# Fitting a nanobody to a sterol-binding protein

How does a binder grip a surface where charges, small nonpolar side chains and backbone lie side by side? Covering nonpolar groups pays, but stripping water from a charge is costly unless a partner replaces it. A site spanning helix, strand and loop on a sterol-binding protein from Bacillota poses this problem for a nanobody.

Target sequence: MPDLNRIFAELHQKLEAAPDRWKETEISCQFDLSGEGGGTYHLVLAGGRADVGPGAPDAPKVTLSMAADAFERMLGGQLNPTAAFMSGQLKIQGDMGMAMKLQGLLQ

Starting nanobody: EVQLVESGGGLVQAGGSLRLSCAASGRHRPITYRGWFRQAPGKERTFVARIGWFRHQNYYADSVKGRFTISRDNAKNTVYLQMNSLKPEDTAIYYCAADVSHPTYYNMPYWGQGTQVTVSS

Co-folded model of the target and the binder:
Amino acid sequence: MPDLNRIFAELHQKLEAAPDRWKETEISCQFDLSGEGGGTYHLVLAGGRADVGPGAPDAPKVTLSMAADAFERMLGGQLNPTAAFMSGQLKIQGDMGMAMKLQGLLQ
Amino acid sequence: EVQLVESGGGLVQAGGSLRLSCAASGRHRPITYRGWFRQAPGKERTFVARIGWFRHQNYYADSVKGRFTISRDNAKNTVYLQMNSLKPEDTAIYYCAADVSHPTYYNMPYWGQGTQVTVSS
């Protein structure tokens, strides 16, 4: 069972450790992570700041949906994001360009 | 060095409203992030609502979105949780939590003692 709270906390710390990679980027993303250990999470980048954690943002520009355990494997490098999208394991609603930019930041 | 005190809990009928307050005191540093969590009997503590980094953006658990509103009064160093349309499943001890030094993530180092909310039919 994935520990999404820890995973998103680590992601937030990773972003804060390398702000030059994203400080001029604007992203408003909702993660709908299903199954055991799942939940709704946000990642919002604006004004050189990052806010990452549980809860949906208001009016997200993009929503990413997948099983929570698949999300953990994807971030751990055990599931390729492009393959997950092509197979339907990862569903993307909204701004596809923002989703691709986010994919680059998460790797 | 930071003390959080919740208040405003109590017994309320289903469909009713309560407003919880979380006052911060002690040796004052800017409190960067504050939020509410709750723990139902026999269950783990879960996220309810949090003040976001961006002033117009707050975050809510799916189960309370549209019914609960988090807000703050910086002059009083106080965060509020307005709880409307309460349901029996909202019955829990509600905890205020804060972080004073780091960008928001789920692990907050400061917690209040909690306030009981009981919603009856």

Every structure and outcome here is computed, and none is measured. Numbering runs sequentially along each chain, without an antibody scheme. All substitutions are in the binder, and each variant is compared with the best design so far.

## Q57N

Gln57 in CDR2 grazes target Val44, Pro57 and Asp58. What happens when its side chain is one carbon shorter?

Prediction: Affinity falls, and the variant has no reliable docking position. Such light contacts do not explain the loss.

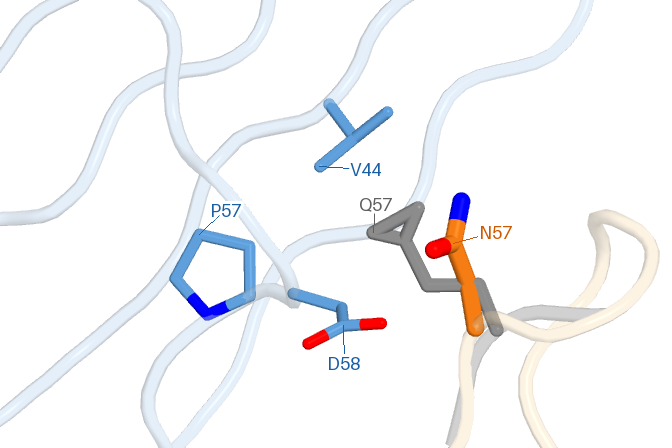
Q57N near target Val44, Pro57 and Asp58, with the old side chain gray, the new one orange and target residues blue. Dashes in these pictures mark polar contacts in a single prediction; the text follows the consensus of the predictions, so the two can differ.

## Y59D

Tyr59 in CDR2 rests against target His42, Asp51, Gly55 and Pro57. How does aspartate fare here?

Prediction: Binding is weaker, and the model cannot place the binder with confidence. Aspartate offers little packing surface and probably repels target Asp51.

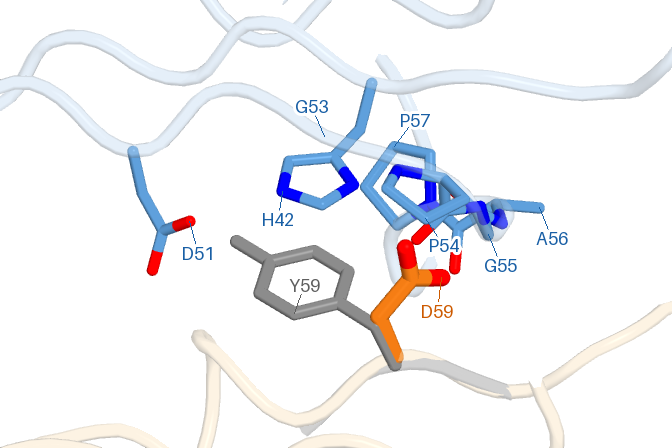
Y59D, overlaid on the earlier pose, with target His42, Asp51 and Pro57.

## Y105W

Tyr105 in CDR3 only brushes target Ala9 and Val52. What does a larger ring do?

Prediction: The substitution is expected to enhance affinity and is carried forward. Trp105 packs against target Asn5, Ala9, Gly53 and Pro54 and hydrogen-bonds to the Val52 backbone. The indole seems broad enough to span helix and strand.

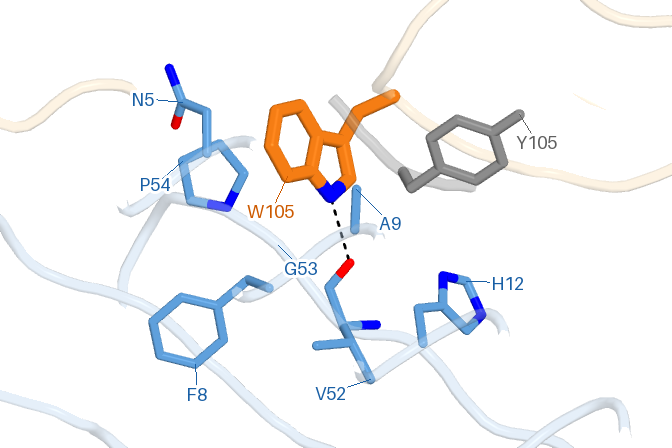
Y105W among target Asn5, Ala9, Val52, Gly53 and Pro54.

## H56L

His56 in CDR2 makes glancing contact with target Asp58. What follows if it becomes nonpolar leucine?

Prediction: Binding is much weaker, with no dependable pose. The histidine's slight contact gives no clear reason.

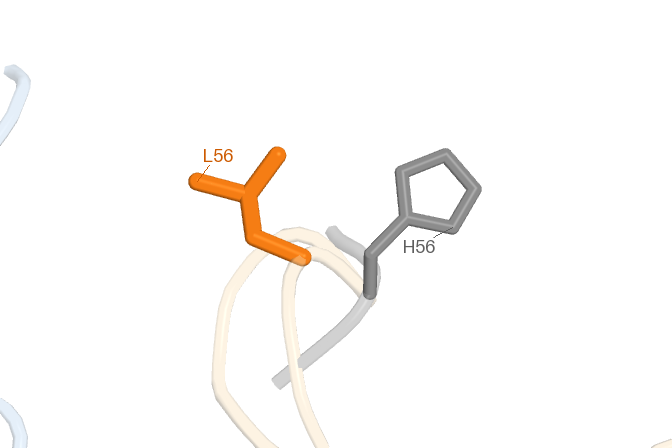
H56L, with no target residue near enough to draw.

## Y59I

Tyr59 now covers target His42, Asp51, Gly55, Ala56 and Pro57. Can isoleucine take its place?

Prediction: Affinity falls sharply, and the docking becomes uncertain. With the surrounding loop as it stands, the shorter side chain may not cover what the ring does.

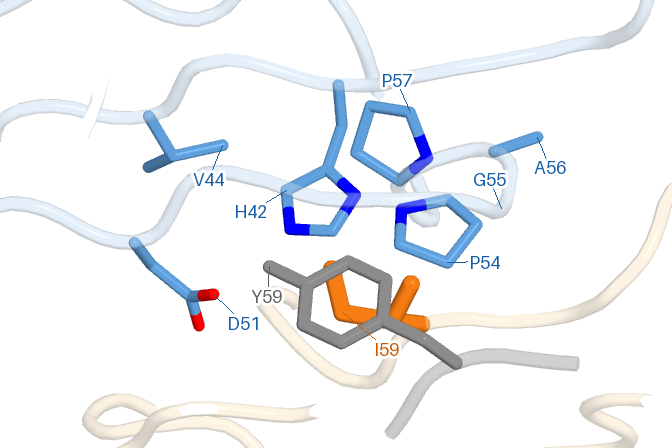
Y59I beside target His42, Asp51 and Pro57.

## F54Y

Phe54 in CDR2 lies against target Val44, Ala46, Arg49 and Asp51. What does an added hydroxyl change?

Prediction: It is expected to reduce affinity. Tyr54 retains only the Ala46 contact. Binder Tyr60 and Lys65 gain contacts with target Ala56, but Trp53 and Tyr59 each lose one elsewhere. The hydroxyl may push the ring off its seat.

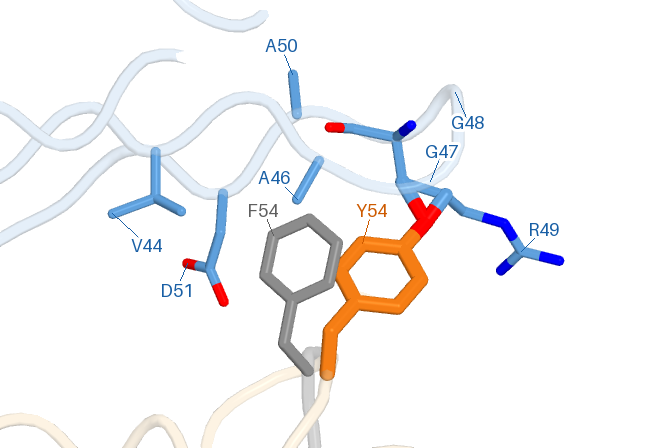
F54Y with target Val44, Ala46, Arg49 and Asp51.

## Y59S

Tyr59 still spans target His42, Asp51 and the loop from Gly55 to Pro57. How does small, neutral serine compare?

Prediction: Serine is strongly deleterious and yields no trustworthy complex. Since it has no charge, lost packing is the likelier cause.

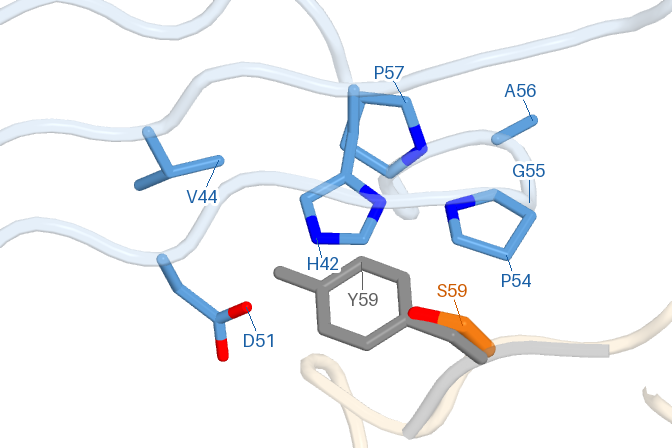
Y59S, overlaid on the earlier pose, near target His42, Asp51 and Pro57.

## G52K

Gly52 in CDR2 just reaches target Asp51. What does lysine do beside this acid?

Prediction: Affinity drops steeply, and no convincing pose emerges. Despite the opposite charges, there may be no room for a side chain.

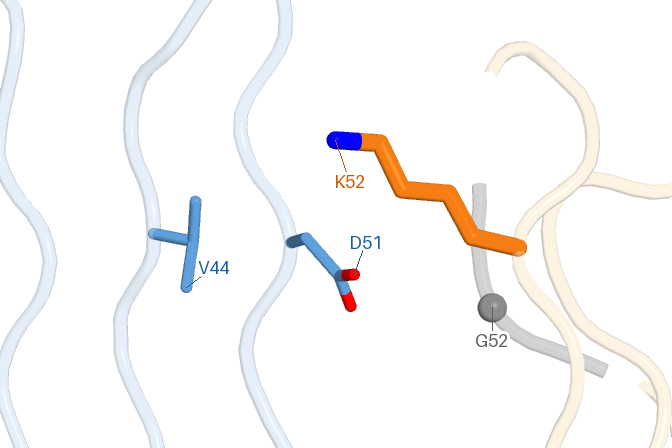
G52K near target Val44 and Asp51.

## W105H

Trp105 contacts target Asn5, Ala9, Gly53, Pro54 and the Val52 backbone. Can histidine, which also offers a ring NH, do the same?

Prediction: Binding is far weaker, and the binder's placement is unresolved. The smaller, more polar ring probably cannot bridge the patch.

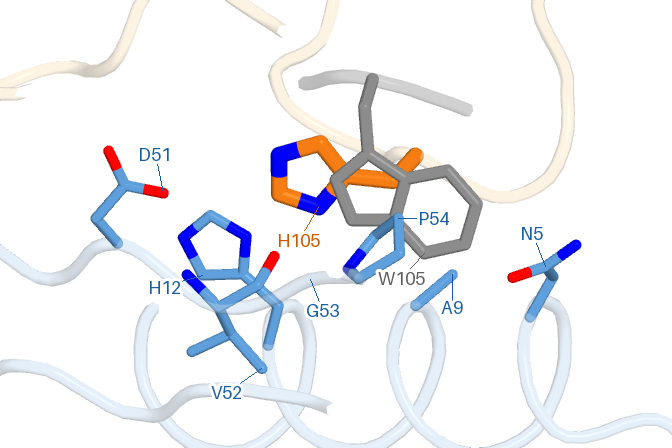
W105H with target Asn5, Ala9, Val52 and Pro54.

## G52S

Gly52 sits at the edge of contact with target Asp51. How is a side chain as small as serine received?

Prediction: It is expected to reduce affinity greatly, leaving the docking in doubt. Together with the lysine result, this suggests tight space or a backbone shape that needs glycine.

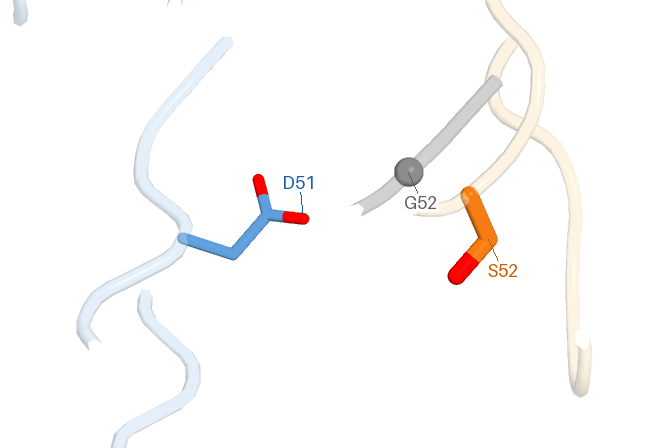
G52S beside target Asp51.

## Y59T

Tyr59 packs against target His42, Asp51 and Gly55 through Pro57. What of threonine, with both a methyl and a hydroxyl?

Prediction: Affinity falls a long way, without a credible pose. Like serine, threonine probably supplies too little nonpolar surface.

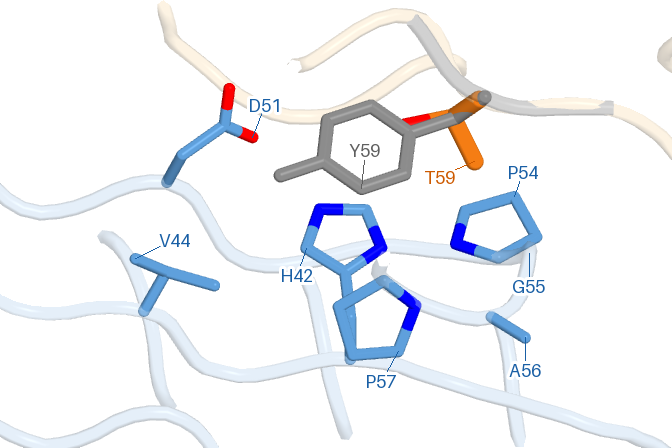
Y59T, overlaid on the earlier pose, with target His42, Asp51 and Pro57.

## R50Y + F54Y + P103L + W105H

Arg50 in CDR2 hydrogen-bonds to target His42 and forms a salt bridge with Asp51. Phe54 covers the target around Val44 and Arg49, Pro103 in CDR3 skims target His12, and Trp105 links the target's helix and strand. What if all four change?

Prediction: The set is strongly deleterious, and no binding mode stands out. F54Y and W105H are each unfavorable alone, so little can be inferred about the other two.

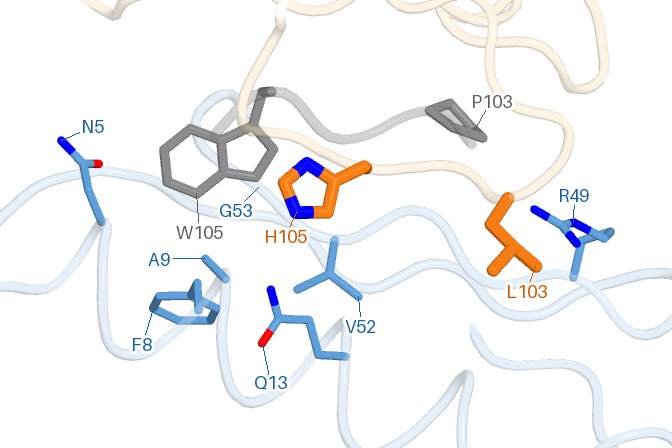
W105H and P103L, overlaid on the earlier pose, near target Asn5, Ala9, Arg49 and Val52.

## R50K

Arg50 engages target His42 and Asp51. What happens if the charge stays but the group carrying it shrinks?

Prediction: Affinity rises, and Lys50 is kept. It retains the His42 hydrogen bond and trades the salt bridge for a hydrogen bond to the target's Val52 backbone. Binder Tyr33 gains bonds to target Asp51 and the Ala50 backbone, and binder Gln57 to the Asp58 backbone. The compact amine may let neighbors settle in, outweighing some lost packing by binder Trp53 and Tyr59.

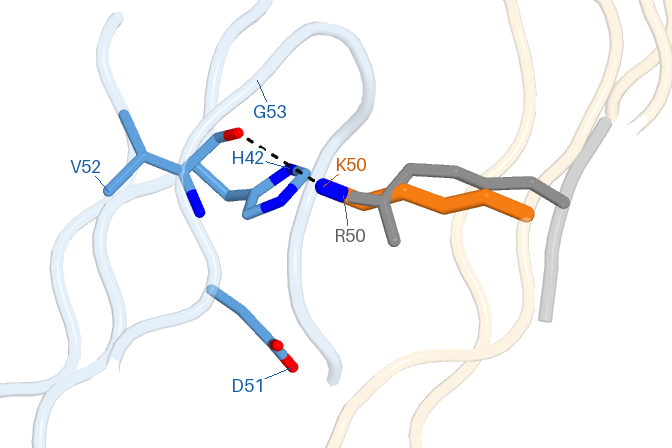
R50K with target His42, Asp51 and Val52.

## H56L

His56 still only grazes target Asp58. How does leucine fare in the current design?

Prediction: Binding is again much weaker. Leu56 makes the same faint contact, so the contacts leave this result unexplained.

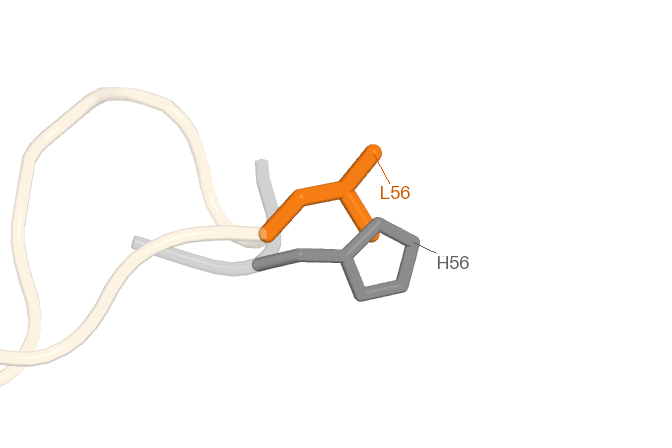
H56L, with no target residue within drawing range.

## W53E + F54E + H56L + Y59I

Trp53 packs against target Arg49 and bonds through backbone to Asp51, while Phe54 covers target Val44 through Ala46, Arg49 and Asp51. His56 brushes target Asp58, and Tyr59 contacts target His42, Asp51 and Pro57. What comes of rewriting this much of CDR2?

Prediction: The combination is beneficial, and all four substitutions are carried forward. The pose shifts. Glu54 forms a salt bridge with target Arg49, which Glu53 hardly touches. Leu56 packs against target Arg49 and Asp51, and Ile59 against His42 and Gly55 through Pro57. Binder Lys50 now pairs with target Asp51 and binder Arg55 with target Glu26, although Tyr33 loses its new bonds and Lys50 its bond to Val52.

H56L and Y59I are each strongly deleterious alone, so the shift probably gives them surroundings that suit them. No single substitution can be credited.

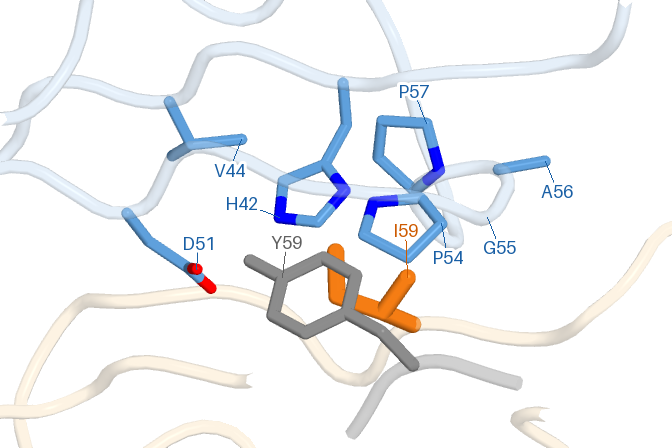
Y59I, one of the four substitutions, with target His42, Gly55, Ala56 and Pro57.

## P103E

Pro103 lightly touches target His12, Arg49, Ala50 and Asp51. How does glutamate fare near both a base and an acid?

Prediction: Binding is stronger, and the substitution stays. Glu103 forms a salt bridge with target Arg49 and a backbone hydrogen bond to His12, which binder Tyr106 now also packs against and bonds to. These gains apparently outweigh the nearby like charge of target Asp51.

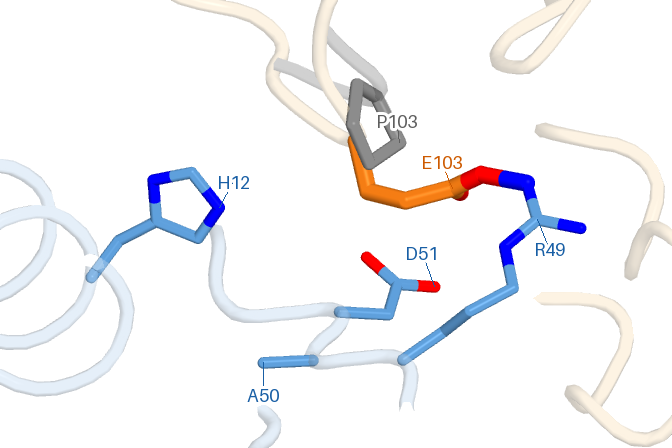
P103E among target His12, Arg49, Ala50 and Asp51.

## L56I + I59Y + W105Q + Y106E

Leu56 rests on target Arg49 and Asp51, and Ile59 on target His42 and the nearby loop. Trp105 covers target Asn5, Phe8, Ala9 and Val52 through Pro54, while Tyr106 contacts target Ala9 and His12. What is their joint replacement worth?

Prediction: Affinity falls heavily. In a shifted pose, Ile56 and Tyr59 both pack against the target, but Gln105 merely skims target Gln13 and Glu106 finds no lasting partner. Binder Lys50 also loses its salt bridge. Losing the aromatic cover on the helix is a plausible cause, though it is not isolated.

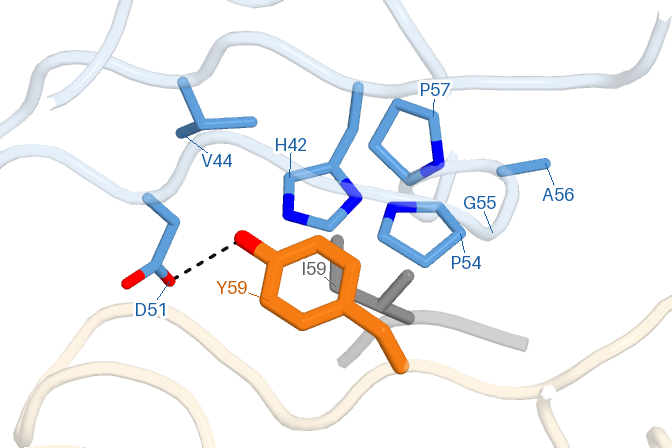
I59Y, one of the four substitutions, near target His42, Asp51 and Pro57.

## I59D

Ile59 contacts target His42, Gly55, Ala56 and Pro57. How does aspartate behave in the remodelled loop?

Prediction: It is strongly deleterious, and the model settles on no firm arrangement. A charged side chain again seems ill suited to this largely nonpolar patch.

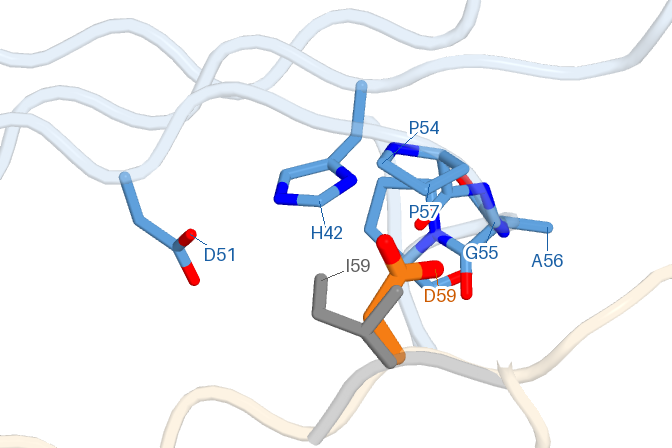
I59D, overlaid on the earlier pose, with target His42, Asp51 and Pro57.

## N58K

Asn58 in CDR2 shares a backbone-to-backbone hydrogen bond with target Asp58. What does a positive side chain do here?

Prediction: Binding is far weaker. Lys58 keeps that bond and packs against the aspartate, but forms no salt bridge. Binder Tyr33 and Gln57 gain contacts, while framework Phe47 leaves target Pro54 and Gly55 and Lys50 loses packing on target Asp51. Those distant losses may dominate.

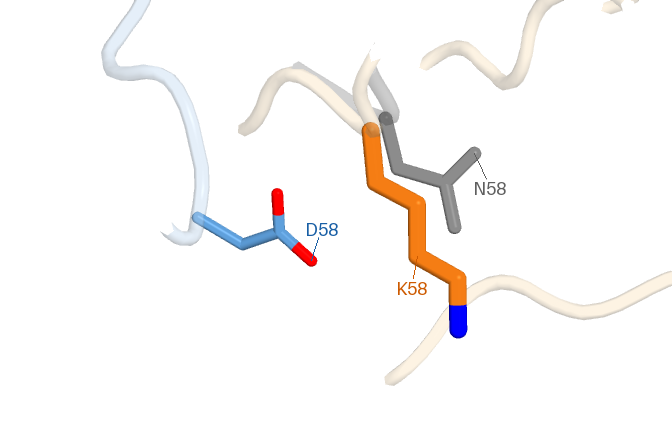
N58K beside target Asp58.

## What the predictions favor

The best design overall carries R50K + W53E + F54E + H56L + Y59I + P103E + Y105W. Its interface is modelled with confidence, and its predicted binding is far stronger than that of the starting nanobody.

Final sequence: EVQLVESGGGLVQAGGSLRLSCAASGRHRPITYRGWFRQAPGKERTFVAKIGEERLQNIYADSVKGRFTISRDNAKNTVYLQMNSLKPEDTAIYYCAADVSHETWYNMPYWGQGTQVTVSS

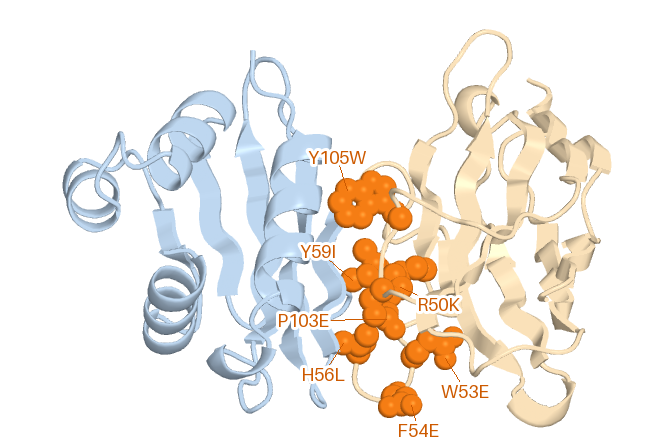
The final complex, with the target pale blue, the binder pale orange and the changed side chains as orange spheres.

On the target's helix, the predictions favor broad aromatic side chains: binder Trp105 reaching from Asn5, Phe8 and Ala9 across to Pro54, and binder Tyr106 against His12. On the strand, they favor matched charges, with binder Glu54 and Glu103 at target Arg49 and binder Lys50 at target Asp51.

The target's Pro54 to Ala59 loop takes packing from binder Phe47, Ile59 and Lys65, and hydrogen bonds to its backbone from binder residues 57, 58, 60 and 65. Binder position 59 needs nonpolar bulk: tyrosine in the original CDR2, or isoleucine in the remodelled one. Leu56 likewise appears only with that remodelling.

The predictions argue against small polar or acidic residues at binder position 59, smaller polar ones at 105, and replacing Gly52. They also disfavor asparagine at 57, tyrosine at 54 and lysine at 58. An opposite charge nearby is not enough, since a side chain must also fit the pose its neighbors set.